# Designing a minibinder for a Vagococcus HicB antitoxin

The target was a HicB family antitoxin from a type II toxin-antitoxin system in Vagococcus.

Target sequence: MLKTYLAVIQEGEEGGYTVYFPDVENAYTEGDTIEETMANAQEVLGVMLAYRIEAKEPFPTQSSMVAIHDSLKPNEFAALIQVDVSQYLRASTVVKKAVTIPDWLIKRAEKEGIDLSGTLVEALKEKLGV

Starting binder sequence: MSEEEKEELRKAAAELYRKLKPALREPGRSISEIMREAYREIAPMGPELLKVLVELLGAVGKEYFEKGPPRSRGEILDEAYEEVMRRR

Predicted complex (target, then binder):
């Protein structure tokens, strides 16, 4: 499940960057290079959104990009950060569950090499809005 | 929460705090890296401990973002731990 939030990134005078998400409480990180910073921003966003699911809290409302842009300080810039939240839910325990599926459907899925478990997980994520 | 559940949370939070402090004192380890590692370890223990984790590391990150590094991340964590647990 892909989610996108705007990050505010501060550039340090001696190099390095710090990051926060105006709409995602407690989502802060940093990096030494822009490449590291962007990867870390994605990571903290993913963990914080996964936490919302575990805590049974709604995802944060996204502010206007114009409003965030107008609040930027001279050493700051904004970046859109996209994350697949499902990658951060993998800390959850997996379970085995028996399901009943029409024989013809299973046979076609097997012939085509479809990953049944992966397909079910993706379908459940879509239905749950995660 | 029952008083028994609150006491279990306090013990788990104290253990989490003890693990976070040395991690935050190591240079070159990002808050997001530390958070993800801790999250993976404690997620099975329930959402209240996860909330403590995100509040503690959020407080560290917030001060660094807003004020820069006048204090070490460990000193910020010490203050945050007292505040977060006072609310519990």
């Amino acid at each position: 499940m892909l989610k996108t939030y705007l990050a505010v990134i501060q550039e340090g005078e001696e190099g390095g960057y710090t990051v926060y998400f105006p709409d995602v409480e407690n989502a802060y990180t940093e990096g030494d290079t822009i490449e590291e910073t962007m990867a870390n921003a994605q990571e903290v966003l993913g963990v914080m959104l996964a936490y919302r699911i575990e805590a049974k809290e709604p995802f944060p409302t996204q502010s206007s990009m114009v409003a965030i842009h107008d609040s930027l300080k001279p050493n700051e810039f904004a970046a859109l950060i996209q994350v697949d939240v499902s990658q951060y839910l993998r800390a959850s325990t997996v379970v085995k569950k028996a399901v009943t599926i029409p024989d013809w459907l299973i046979k076609r899925a097997e012939k085509e090499g479809i990953d049944l478990s992966g397909t079910l997980v993706e379908a459940l994520k879509e239905k749950l809005g995660v | 929460m029952s008083e028994e559940e609150k006491e279990e949370l306090r013990k788990a939070a104290a253990e989490l705090y003890r693990k976070l402090k040395p991690a935050l004192r190591e240079p070159g380890r990002s808050i997001s890296e530390i958070m993800r590692e801790a999250y993976r370890e404690i997620a099975p223990m329930g959402p209240e401990l996860l909330k403590v984790l995100v509040e503690l590391l959020g407080a560290v990150g917030k001060e660094y973002f807003e004020k820069g590094p006048p204090r070490s991340r460990g000193e910020i964590l010490d203050e945050a731990y007292e505040e977060v647990m006072r609310r519990r």

All structures and outcomes here came from computation, and none was measured in an experiment.

## Along the binder's second helix

For binding to the target, the first substitution, A43V, was predicted to be beneficial. The binder's alanine had made no consistent contact, whereas valine rested against the target's E54 and R90. Its extra methyl groups probably bridged a gap to these long side chains, which offer nonpolar surface as well as charge. The variant became the baseline, the design on which further steps were built.

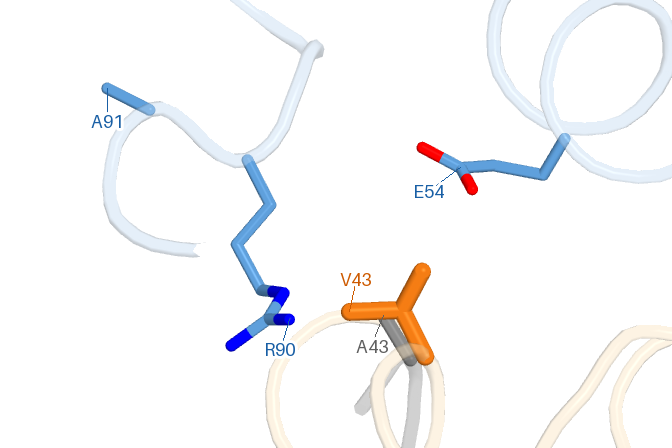
A43V, with the old side chain in gray, the new one in orange and the target's E54, R90 and A91 in blue. Dashes in these pictures mark polar contacts in a single prediction; some don't hold up in repeat predictions, and the text doesn't count them.

Following E33D, the modelled complex showed impaired binding. The binder's E33 had formed a backbone hydrogen bond to the target's E43. Aspartate lost that bond and put its negative charge near E43, and the binder's S32 lost its own hydrogen bond to that residue. Repulsion from the shorter acid was a likely cause, and E33 stayed.

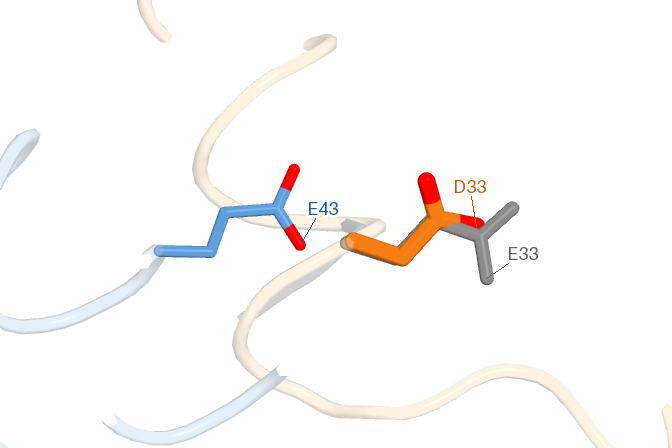
E33D beside the target's E43.

Predicted affinity following S32A turned out about the same. Alanine kept the backbone hydrogen bond to the target's T29 but gave up serine's other hydrogen bonds to T29, N40 and E43. The binder's S30 picked up a bond to the target's N40, which may have compensated. The baseline kept serine.

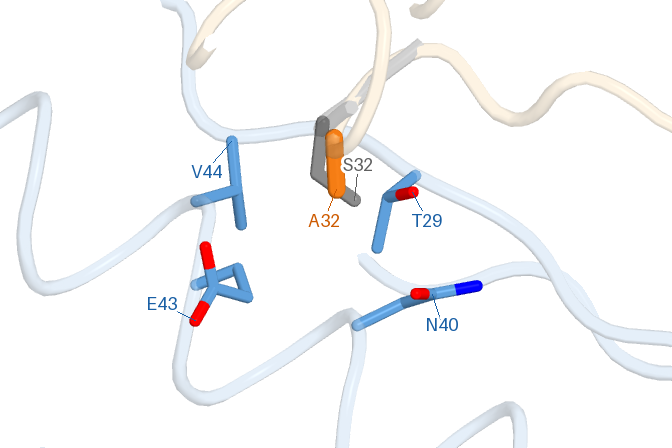
S32A with the target's T29, N40, E43 and V44.

## Around the target's tyrosines

For K51L, in the binder's third helix, the predicted outcome was a large loss of affinity. Leucine lay against the target's Y51, as lysine had, so the local contact did not explain the drop. Farther away, the binder's S32 lost contacts with the target's T29, E43 and V44, suggesting that the binder sat differently. Lysine was retained.

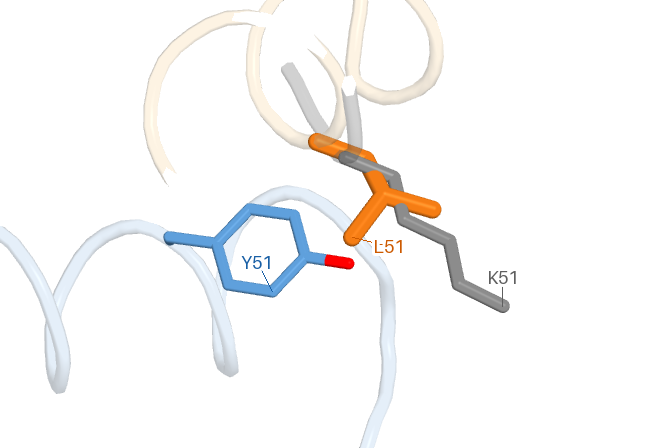
The binder's K51L beside the target's Y51.

Set against the baseline, a variant combining S32R and F65K came out far behind in predicted affinity and was dropped. It could not be placed reliably on the target, leaving its contacts unknown. Arginine may have been too bulky for serine's polar niche, and lysine may have been a poor replacement for a ring that covered the target's Q10, T18, V19, Y20 and Y28. Either or both could have been responsible.

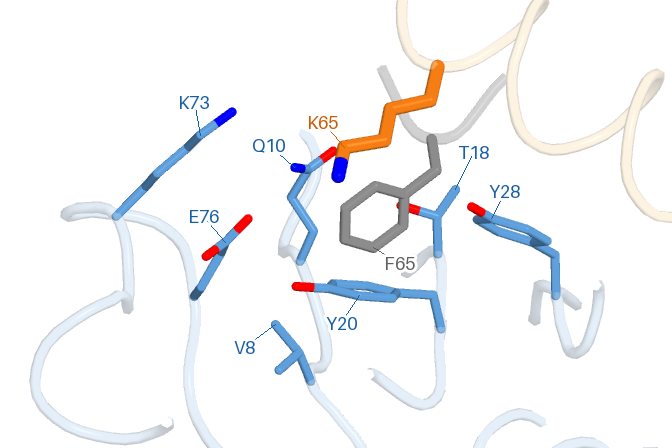
F65K, laid onto the earlier design's pose, with the target's V8, Q10, T18, Y20, Y28, K73 and E76.

## Beside the target's R90

P44D, in the second helix, was computed to benefit binding. Proline had simply leaned on R90 in a target loop, while aspartate formed a salt bridge with it. The binder's Y39 also gained a hydrogen bond to the backbone of the target's Y51. Pairing opposite charges plausibly drove the gain, and D44 joined V43 in the baseline.

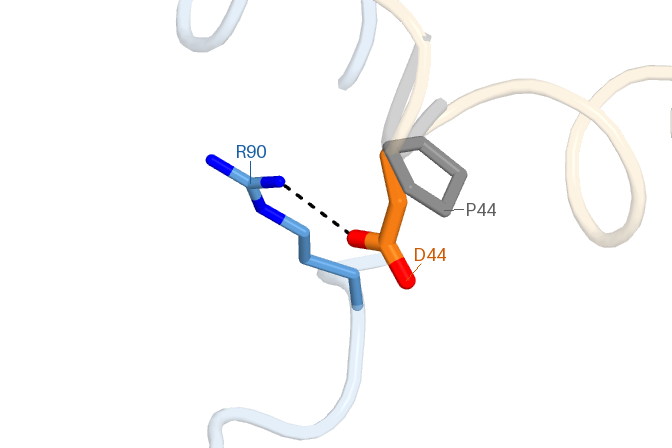
P44D next to the target's R90.

## Opposite the target's Y28

After G61A, in the third helix, the complex showed greatly impaired binding in the prediction. Glycine had only grazed the target's Y28, and alanine pressed against it. Meanwhile, the binder's I31 and S32 lost their backbone hydrogen bonds to the target's E30 and T29. Even one methyl group seemed enough to wedge the binder away from that strand, so glycine stayed.

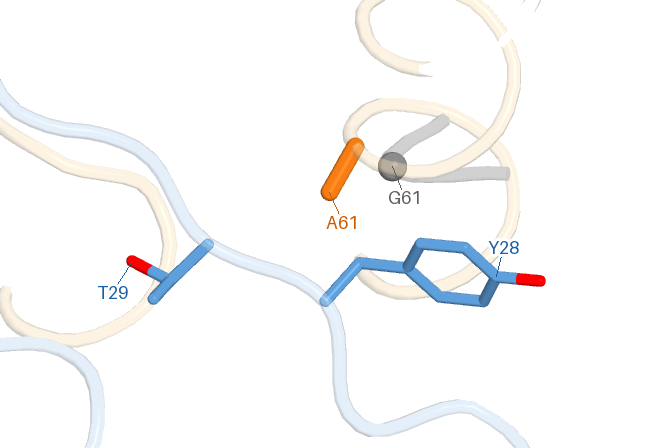
G61A with the target's Y28 and T29.

Expected affinity following G61N and K62I together turned out far lower, and neither was kept. Previously, the binder's K62 had rested on the target's Y28, with G61 just brushing it. The variant had no dependable bound arrangement. Crowding at position 61 would fit the alanine result, but the effect of replacing lysine could not be separated out.

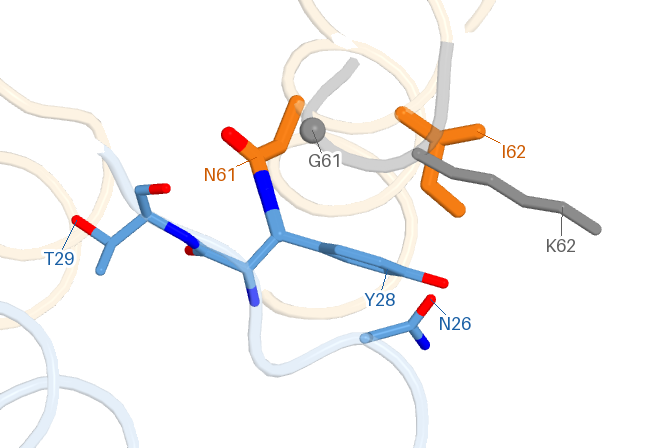
G61N and K62I with the target's N26, Y28 and T29.

## Across the target's helical face

For E33S with V54L, the predicted outcome was a gain of affinity. Serine kept the backbone hydrogen bond to the target's E43 while removing a negative charge near it. In the third helix, leucine met the target's M48 and Y51, as valine had, but with more nonpolar bulk. Elsewhere, the binder's M35 reached the target's V44, and its F65 gained contact with the target's V8 and a backbone hydrogen bond to Q10. Reduced repulsion, a snugger fit or both may have helped, and the pair entered the baseline together.

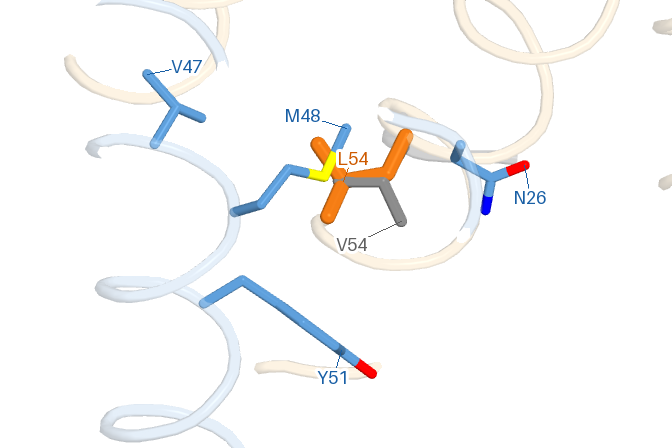
V54L among the target's N26, V47, M48 and Y51.

The modelled affinity of the P47V variant came out behind this new baseline. Both side chains touched the target's A55 from the third helix. With valine, however, the binder's V43 lost the target's E54 and R90, and its D44 lost the salt bridge. Proline's rigid ring may have helped position those neighbors, and it was retained.

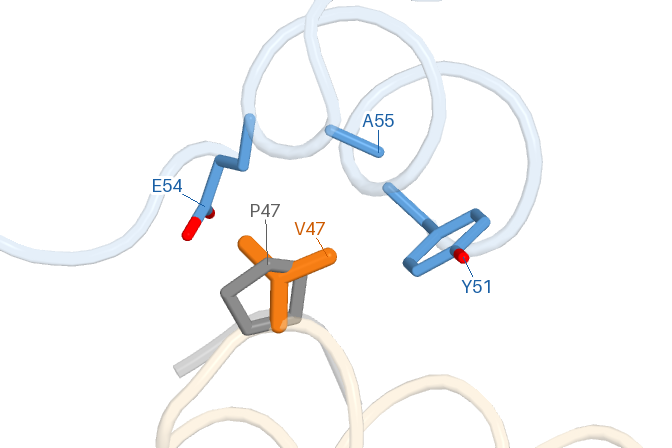
P47V with the target's Y51, E54 and A55.

L54Y was predicted to be detrimental to binding. Tyrosine still met the target's M48 and Y51, but the binder's Y39 no longer lay against Y51 or bonded to the target backbone at A50 and Y51. A space that accepted valine and leucine was apparently too tight for this ring. The baseline kept L54.

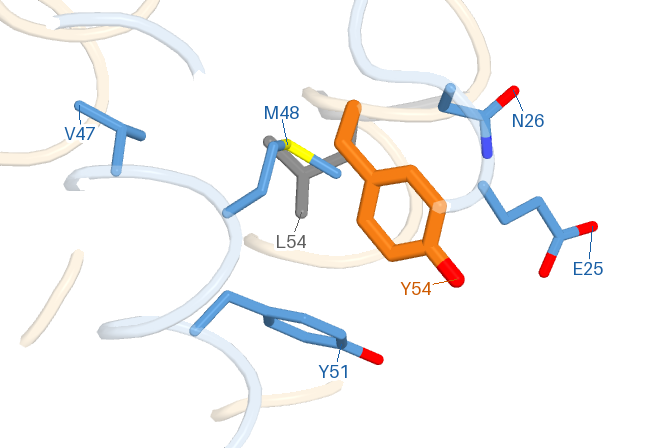
L54Y among the target's E25, N26, V47, M48 and Y51.

## Over the target's strands

Following I31H, in the second helix, the computed complex showed weaker binding. Histidine preserved the backbone hydrogen bond to the target's E30, but its side chain lay against Y28 instead of E30. The binder's M35 lost the target's M48, and its F65 lost the V8 contact and the bond to Q10. The more polar ring may have unsettled this hydrophobic cluster, and I31 remained.

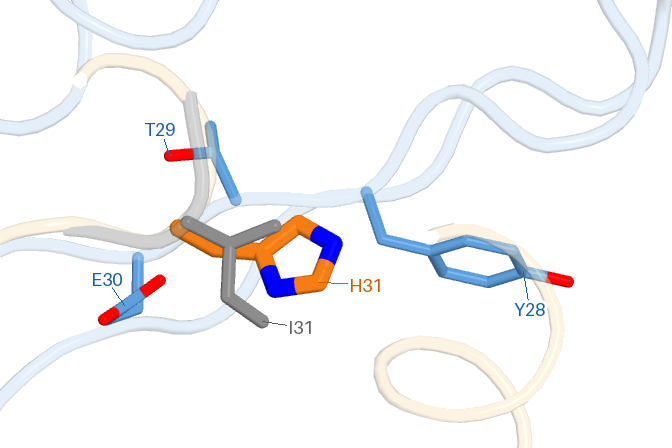
I31H with the target's Y28, T29 and E30.

Predicted affinity after G58L and F65L turned out much lower, and the pair was discarded. No trustworthy model of the complex emerged. The binder's G58 had only skimmed the target's N26 and Y28, so leucine may have lacked room there, while at position 65 it may have covered the strands less well than phenylalanine. The step could not distinguish these possibilities.

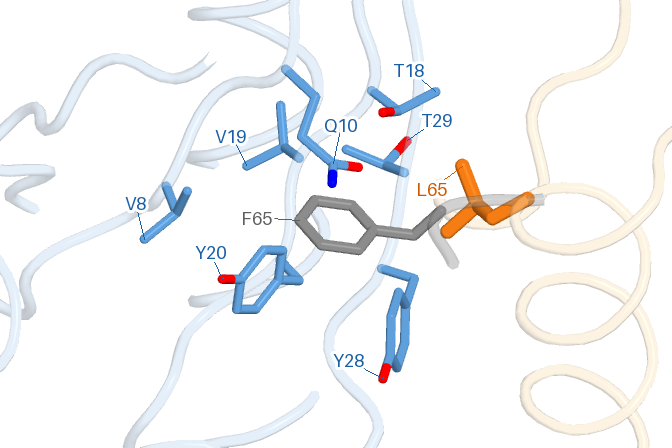
F65L with the target's V8, Q10, T18, V19, Y20, Y28 and T29.

## The two ends of the binder's second helix

For V43A, which restored the starting residue, the prediction was a large loss of affinity. Alanine gave up valine's contacts with the target's E54 and R90. The binder's D44 also lost its salt bridge, and its L50 parted from the target's E54. Valine appeared to support its neighbors as well as making contacts itself, and it stayed.

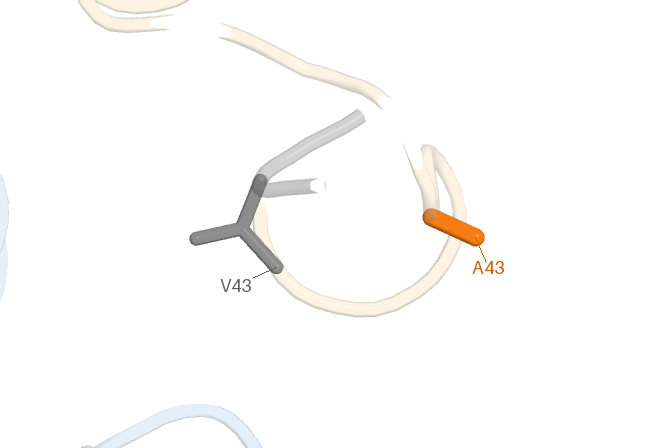
V43A, with the old binder laid onto the new pose and no target residue close enough to be drawn.

The S33L variant trailed the baseline in computed affinity and was set aside. Leucine made no lasting target contact, losing the backbone hydrogen bond to the target's E43, and the binder's S32 lost its hold on E43 too. As with aspartate, the cost plausibly lay in disturbing bonds that both glutamate and serine had allowed.

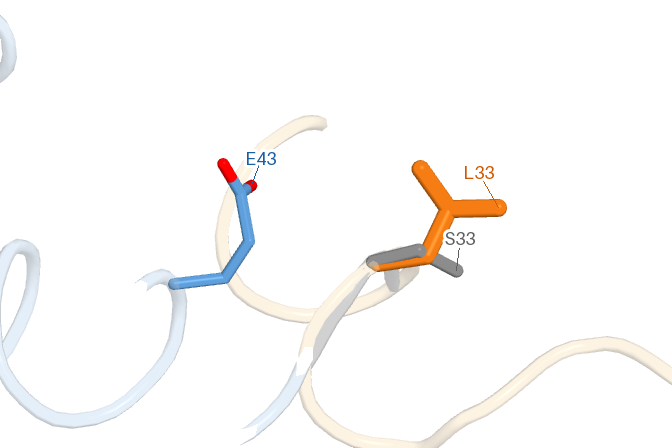
S33L beside the target's E43.

## Along the binder's third helix

For binding to the target, E55R was predicted to be detrimental, so glutamate remained. Both side chains made only glancing contact with the target's N26. The substitution reversed a charge, but the contacts offered no explanation for the result.

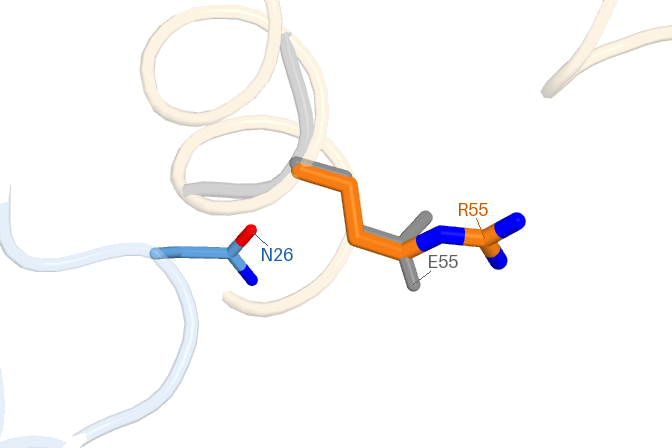
E55R near the target's N26.

With K51F, the modelled complex showed severely impaired binding. Phenylalanine kept contact with the target's Y51, yet the binder's M35 lost the target's M48, and its V43 lost E54 and R90. Both hydrophobic replacements had fared badly, suggesting that lysine's charge or flexibility mattered, although no charged partner was evident. K51 was kept.

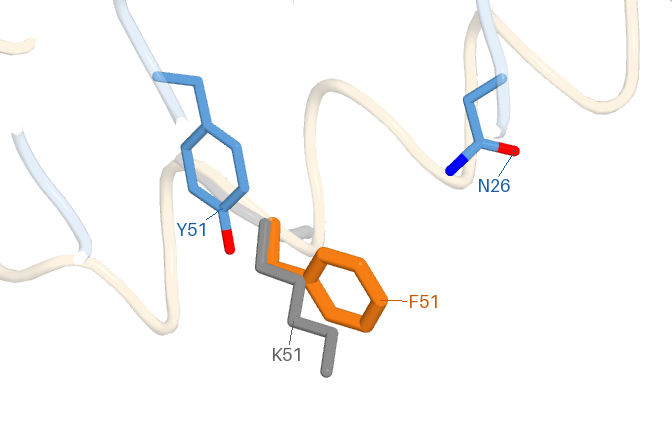
The binder's K51F with the target's N26 and Y51.

Expected affinity following L50M and F65Y turned out lower. Methionine held on to the target's Y51 but lost E54. Tyrosine gained a hydrogen bond to the target's E76 while giving up V8, T18, V19 and the backbone bond to Q10. The binder's V43 contacts and D44 salt bridge also disappeared. New bonds, here and elsewhere, seemingly did not repay these losses, though neither substitution could be blamed alone. Neither was adopted.

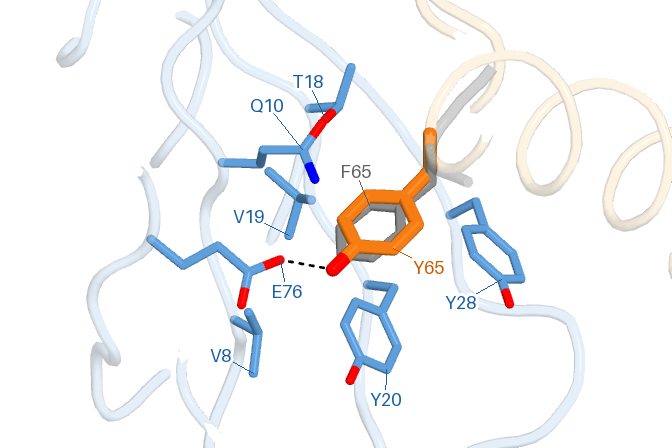
F65Y with the target's V8, Q10, T18, V19, Y20, Y28 and E76.

## The whole interface

The best design carried E33S, A43V, P44D and V54L, and was predicted to bind far better than the starting binder.

Final binder sequence: MSEEEKEELRKAAAELYRKLKPALREPGRSISSIMREAYREIVDMGPELLKVLLELLGAVGKEYFEKGPPRSRGEILDEAYEEVMRRR

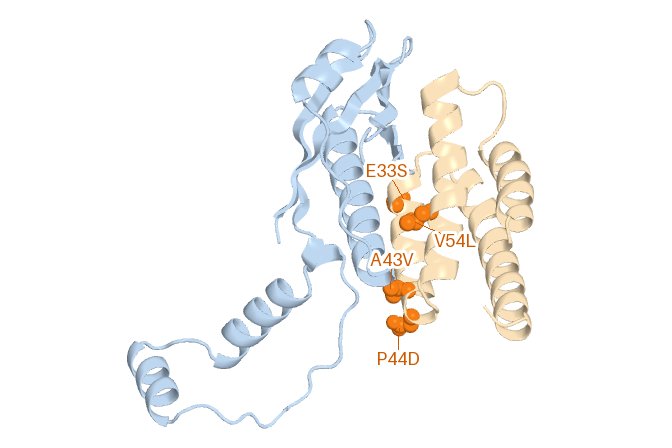
The final complex, with the target in pale blue, the binder in pale orange and side chains that differ from the start as orange spheres.

The predictions favored a binder that spanned the target's strands, helical face and R90 loop. Near the target's E54 and R90, the clearest preferences were a branched nonpolar valine at binder position 43 and an acidic aspartate at 44, with proline at 47. The binder's M35, Y39, L50 and L54 covered the target's helix from V44 to E54, and position 54 preferred a medium aliphatic side chain to tyrosine.

Around the target's T29, E30 and E43, the favored design used backbone hydrogen bonds from binder positions 31 to 33. That suited isoleucine at 31, a small residue at 32, and serine at 33, although serine's gain was seen only alongside V54L. The binder's R36 and R73 added salt bridges that were never tested by substitution. Its F65 spread a nonpolar ring over the strands, and every variant replacing it did worse, but always with a second substitution present.

The predictions disfavored aspartate or leucine at binder position 33, hydrophobic replacements for K51, arginine at 55, and even a methyl group added to G61. Across the interface, they tended to favor new contacts only when the existing backbone hydrogen bonds and the grip near the target's R90 survived.